# Shaping a nanobody against a DUF3303 protein

The target is a DUF3303 domain-containing protein from a Thermoprotei archaeon: MLFVSIFRYPPENRDKLVERFRSYRRPEGVKVLGRYTLLGRHTIITIFDVEDVNALKKIVHHFSDLGTYEIYPAVPTEEAYEKIW

The starting nanobody, numbered sequentially along its chain, is: QVQLVESGGGLVQAGGSLRLSCAASERIVDDYSMGWFRQAPGKEREFVAAIGPITGSTDYADSVKGRFTISRDNNKNTISLQMNSLKPEDTAVYYCAAADFVPDLRKAEYWSHWGQGTQVTVSS

In silico complex, binder last:
Amino acid sequence: MLFVSIFRYPPENRDKLVERFRSYRRPEGVKVLGRYTLLGRHTIITIFDVEDVNALKKIVHHFSDLGTYEIYPAVPTEEAYEKIW
Amino acid sequence: QVQLVESGGGLVQAGGSLRLSCAASERIVDDYSMGWFRQAPGKEREFVAAIGPITGSTDYADSVKGRFTISRDNNKNTISLQMNSLKPEDTAVYYCAAADFVPDLRKAEYWSHWGQGTQVTVSS
Repeated sequence: MLFVSIFRYPPENRDKLVERFRSYRRPEGVKVLGRYTLLGRHTIITIFDVEDVNALKKIVHHFSDLGTYEIYPAVPTEEAYEKIW
Repeated sequence: QVQLVESGGGLVQAGGSLRLSCAASERIVDDYSMGWFRQAPGKEREFVAAIGPITGSTDYADSVKGRFTISRDNNKNTISLQMNSLKPEDTAVYYCAAADFVPDLRKAEYWSHWGQGTQVTVSS
């Protein structure tokens, strides 16, 4: 199941965020289909493919003192309109 | 738990070639940062090459650029290091490494998983 994750952090947390990755381990059952930094926005967009939403909880809890998450379920656009026509 | 196993090390004469391989215990090669480091006797572990997740963009240490090629095989869940035009200065233990995200490829402390290493010896 696909999720779009938007993580926003205040500029003063940038270096803390970079260091936090040293202790980060990706939870089991999580694939990353894309990860992008919005230049000038202190924002990381990640596309996750997960089987169990509890894996996303682990990710959120690891970083949530440094910024905020918005997480949305997603589907490929081609699949979103199947059988409408 | 991720485990990495290197193979393909050995003794080779200067100007020769070797191909190192690294097998991962879990399917991570396509969406982790993967890389090679080396450590010569009495020296710190140094960056050799990396391949990024997804798009597979590559980076190399200046000392190996044009001689070494990192590649990945997502089906076999392996990365490789093709080492050509080997020099005695390339003599070291070569380590495979992996991490979800690496802010600075050249800093070993950002890499979370390590193999046990394979010895490469280049004789003059």

Every structure and binding verdict here comes from computation, not from experiment.

## The binder's CDR1 and CDR3 loops

Round 1. What happens when the binder takes the swap D30V in CDR1, with E109I and H113R in CDR3?

Result: The variant is inferior by the score, so the starting design remains the parent, the best so far. In that parent, D30 forms a salt bridge with target K31, E109 rests against target R22, and H113 grazes target R25. The variant cannot be placed reliably, but removing acids and adding an arginine plausibly suits this basic surface poorly.

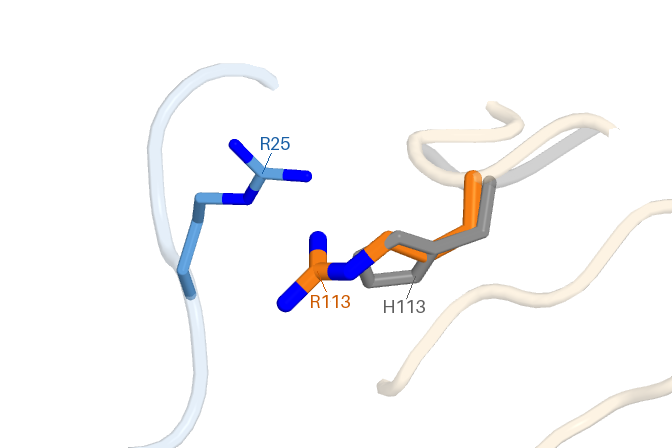
H113R is shown beside target R25, with the old side chain gray, the new one orange and the target blue. Throughout, dashed lines are the polar contacts of just the one model drawn; the text counts only contacts that most of the models share.

Round 2. How does the binder fare with Y32E in CDR1, plus D100I and Y110K in CDR3?

Result: The modelled interface deteriorates sharply, and no dependable pose emerges. The parent's D100 pairs with target R26 and R35, which isoleucine cannot do. The swaps also remove the rings lying against target R26 and R22, along with Y110's hydrogen bond to target E19. Any of these losses could contribute.

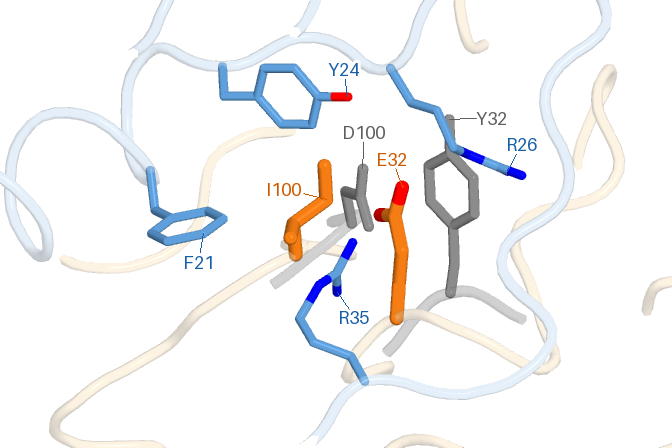
D100I and Y32E are shown with target F21, Y24, R26 and R35.

Round 3. What if D100E and S112T each add just one carbon to CDR3?

Result: By the score, this design is far inferior. The parent's D100 sits among target Y24, R26 and R35, while S112 touches target R25. Glutamate keeps the charge and threonine the hydroxyl, so added length or branching may be at fault, but without a trustworthy pose the cause stays open.

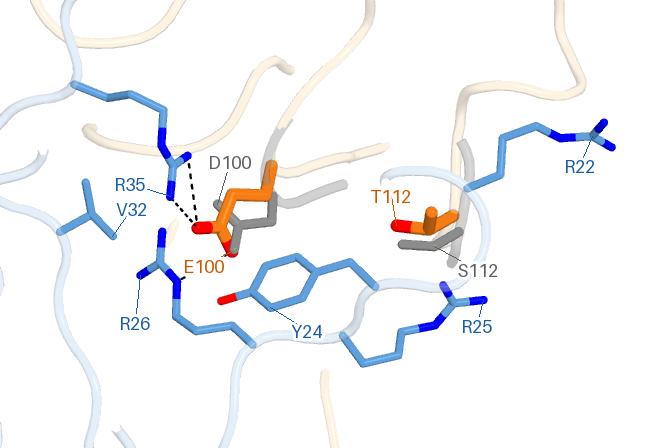
D100E and S112T appear among target R22, Y24, R25, R26, V32 and R35.

## CDR2 and its neighbouring loops

Round 4. What comes of G52R in CDR2, together with F101L and S112N in CDR3?

Result: The modelled interface improves, and this design becomes the parent. Where F101 touched target F21, the flexible L101 also reaches target Y24, R35 and F63. N112 keeps the contact with target R25 and adds a hydrogen bond to the backbone of target R22, a natural role for an amide. Elsewhere, binder P103 meets target F21 and E109 gains a salt bridge with target R22, while Y110 loses its bond to target E19. Position 52 makes no lasting contact before or after, so the CDR3 swaps are the likelier contributors.

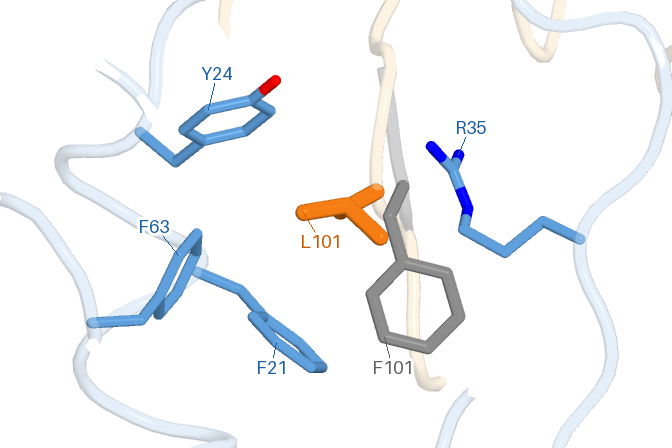
F101L is shown with target F21, Y24, R35 and F63.

Round 5. Where do Y32M in CDR1, I54F in CDR2 and A108E in CDR3 take the design?

Result: It is superior by the score, and all three swaps carry forward. M32 lies against target R26 as the tyrosine did, and F54 covers the same target strand as the isoleucine, at V32, L33 and G34. Position 108 still has no steady partner. The broad ring may fit the strand better, but neighbours shift too. Binder D31 gains contact with target V32, D100 with target F21, and E109 gains a backbone hydrogen bond to target R22. Meanwhile, D100 loses a hydrogen bond to target Y24, and L101 leaves target Y24 and R35.

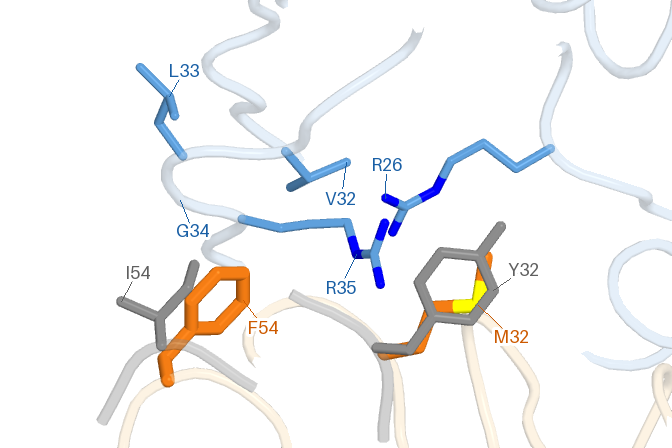
I54F and Y32M appear with target R26, V32, L33, G34 and R35.

## CDR1 opposite target R26 and K31

Round 6. What follows from R27P and D31Y in CDR1, with Y110F in CDR3?

Result: The variant is far inferior by the score and has no reliable placement. The parent's D31 forms salt bridges with target R26 and K31 and bonds to the backbone of target V32, a role a bulky, neutral tyrosine is unlikely to fill. Proline may also disturb the backbone hydrogen bond from binder R27 to target K31. Y110F keeps a ring at the position facing target R22.

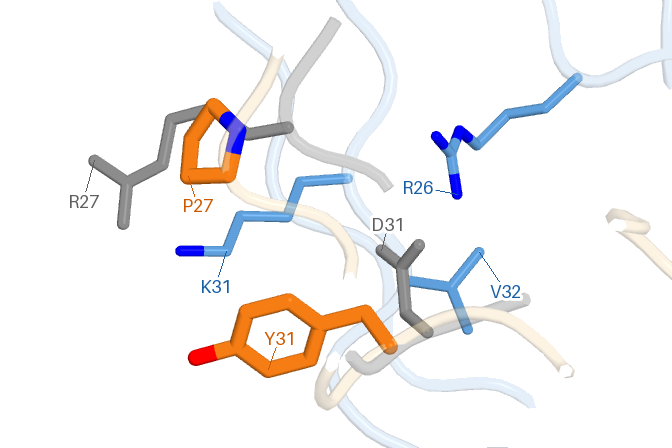
D31Y and R27P are shown with target R26, K31 and V32.

Round 7. And if the same CDR1 positions take R27Y and D31T?

Result: The modelled interface deteriorates. T31 still hydrogen-bonds to target R26 and touches target V32, but it loses the salt bridges and the bond to that valine's backbone. Y27 gives up the backbone bond to target K31, and binder D30 loses its salt bridge there too. Releasing this lysine is a likely cost.

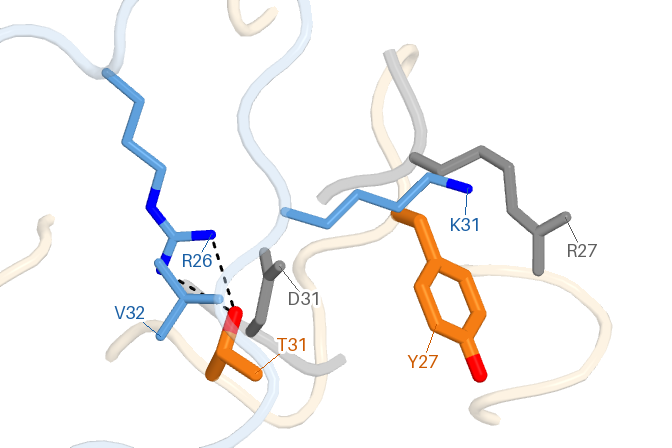
D31T and R27Y appear beside target R26, K31 and V32.

## CDR3 along the target helix

Round 8. What do E109R and H113Q do in CDR3?

Result: The design is superior by the score and becomes the parent. R109 keeps the packing and backbone hydrogen bond with target R22 and adds a salt bridge to target E19. That pairing may outweigh the repulsion between the now adjacent arginines. Q113 stays against target R25 but lacks the histidine's hydrogen bond. The contacts point to R109, though neither swap is tested alone.

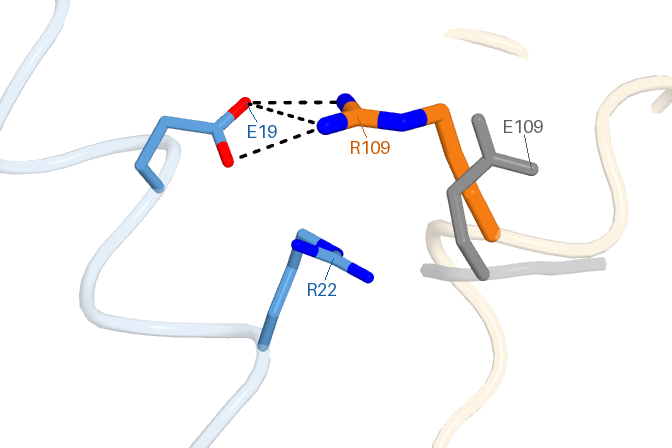
E109R is shown with target E19 and R22.

Round 9. How does CDR3 respond to D100E, L101F and R109L?

Result: This combination is inferior by the score. E100 preserves the salt bridges to target R26 and R35, and F101 touches target V18 and F21 just as leucine does. L109 still lies along target R22 but cannot pair with target E19. That is the clearest loss, although the larger residues at 100 and 101 may also fit less well.

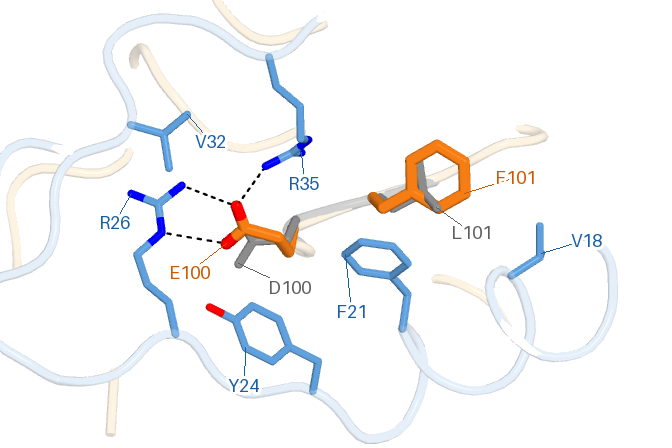
D100E and L101F appear among target V18, F21, Y24, R26, V32 and R35.

## The target's loop and adjoining strand

Round 10. What is the effect of R27G and D31G in CDR1, with L101T in CDR3?

Result: The modelled interface deteriorates greatly, leaving the pose uncertain. Glycine at 31 removes the acid that pairs with target R26 and K31, and the glycines together may loosen CDR1. Threonine also offers less nonpolar surface than leucine to target V18 and F21.

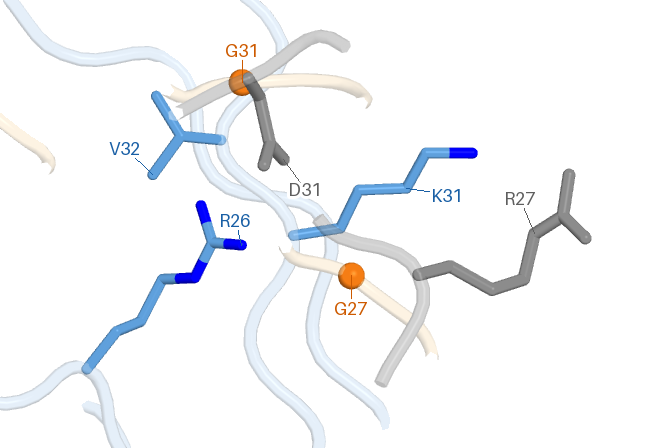
D31G and R27G are shown with target R26, K31 and V32.

Round 11. What about D31N in CDR1 and D100P in CDR3?

Result: The pair is far inferior by the score, with no convincing pose. Asparagine has roughly aspartate's shape without its charge, while proline is both neutral and restrictive to the backbone. Neither can reproduce the parent's salt bridges to target R26, K31 and R35, which probably explains the drop.

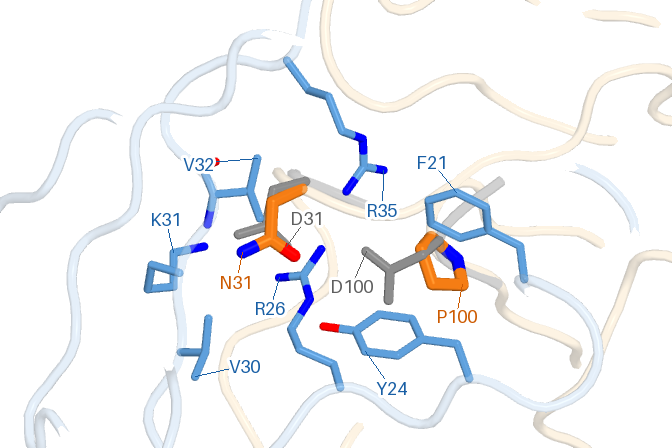
D100P and D31N, laid onto the parent's pose, are shown with target F21, Y24, R26, V30, K31, V32 and R35.

Round 12. What happens when F54I in CDR2 and L101F and R109E in CDR3 restore starting residues?

Result: The modelled interface deteriorates. I54 only brushes target V32 and L33, where the parent's ring covers these and target G34. E109 keeps its hold on target R22 but forfeits the salt bridge to target E19, and F101 has the same partners as leucine. Thinner strand coverage and the lost charge pair are both plausible causes.

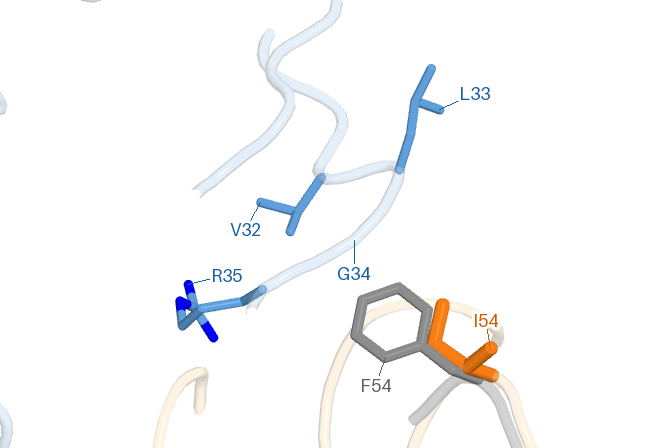
F54I appears with target V32, L33, G34 and R35.

Round 13. How do the adjacent CDR1 swaps D30W and D31K fare?

Result: By the score the variant is far inferior, and its position on the target is unresolved. The parent's D30 and D31 each pair with target K31, and D31 also with target R26. Tryptophan removes a negative charge and lysine reverses one, probably turning attraction into repulsion.

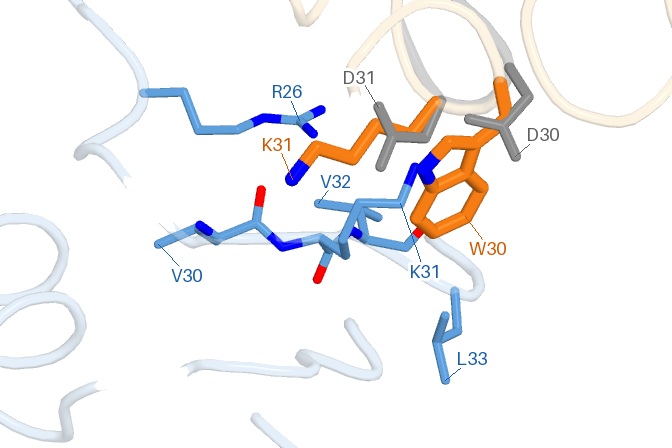
D31K and D30W, laid onto the parent's pose, are shown with target R26, V30, K31, V32 and L33.

Round 14. What if each CDR regains a starting residue, through M32Y, F54I and N112S?

Result: The modelled interface deteriorates markedly. The parent's N112 hydrogen-bonds to the backbone of target F21, R22 and Y24, and through its own backbone to target R25. The shorter S112 merely rests against that arginine. I54 loses touch with target V32, while Y32 still meets target R26. Other contacts shift both ways, with binder Q113 leaving target R25 and L101 reaching target Y24. The lost hydrogen bonds and reduced strand coverage may act together.

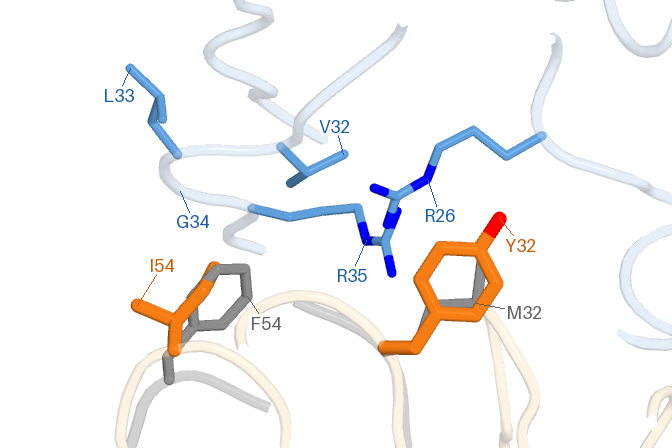
F54I and M32Y appear with target R26, V32, L33, G34 and R35.

Round 15. Where does D31Y in CDR1 lead when combined with D100E and L101F in CDR3?

Result: The design is far inferior by the score and yields no dependable pose. The same CDR3 swaps kept their main contacts in round 9, so suspicion falls on D31Y, which removes the charge facing target R26 and K31.

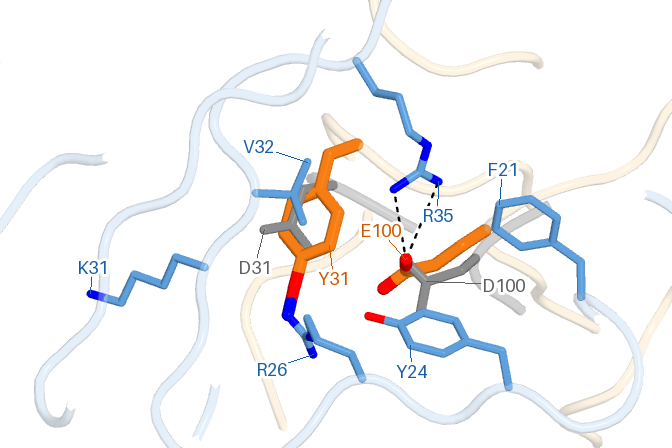
D100E and D31Y are shown with target F21, Y24, R26, K31, V32 and R35.

## CDR3 opposite target E19 to R25

Round 16. What do R109E, N112S and Q113H do to this stretch of CDR3?

Result: The variant is inferior by the score, and the parent stays. E109 loses the salt bridge to target E19, although binder Y110 regains its hydrogen bond there. S112 and H113 still contact target R25, but the bonds to the backbone of target F21, R22 and Y24 disappear. The decline is milder than in round 14, suggesting that N112S alone does not explain that larger fall.

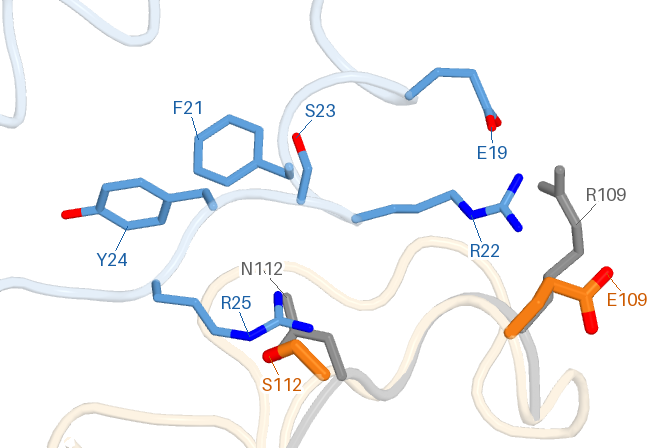
N112S and R109E appear with target E19, F21, R22, S23, Y24 and R25.

## The whole interface

The best design is the parent from round 8, far superior to the start by the score and with a confidently predicted interface. It carries Y32M, G52R, I54F, F101L, A108E, E109R, S112N and H113Q.

Its sequence is: QVQLVESGGGLVQAGGSLRLSCAASERIVDDMSMGWFRQAPGKEREFVAAIRPFTGSTDYADSVKGRFTISRDNNKNTISLQMNSLKPEDTAVYYCAAADLVPDLRKERYWNQWGQGTQVTVSS

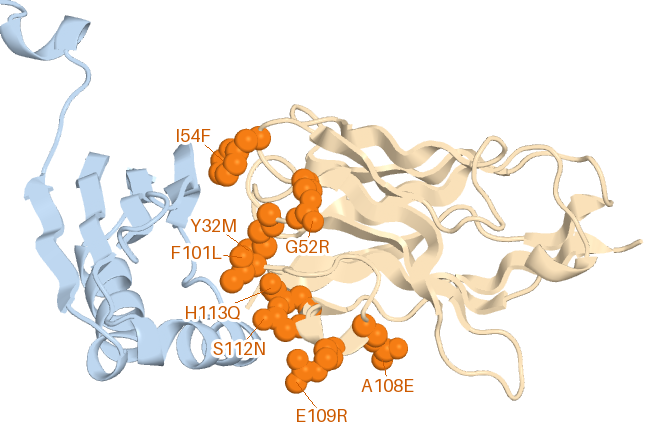
The final complex shows the target in pale blue and the binder in pale orange, with side chains that differ from the start as orange spheres.

What does this target want from a binder? Because the swaps come in groups, each preference is an inference. The predictions favor aspartates at binder positions 30, 31 and 100, facing the basic patch of target R26, K31 and R35. Around these acids they favor nonpolar packing, with phenylalanine at 54 over target V32 to G34 and leucine at 101 against target V18 and F21. Further along CDR3, they favor arginine at 109 to reach target E19, and asparagine at 112 to bond with the target backbone where the helix ends.

The case for binder M32 and Q113 is less direct, and R52 and E108 show no steady contact that would explain a benefit. The designs to avoid, on these predictions, are those that neutralize or reverse the central aspartates, lengthen D100, put proline or glycine at contacting loop positions, or trade F54 and N112 for smaller side chains.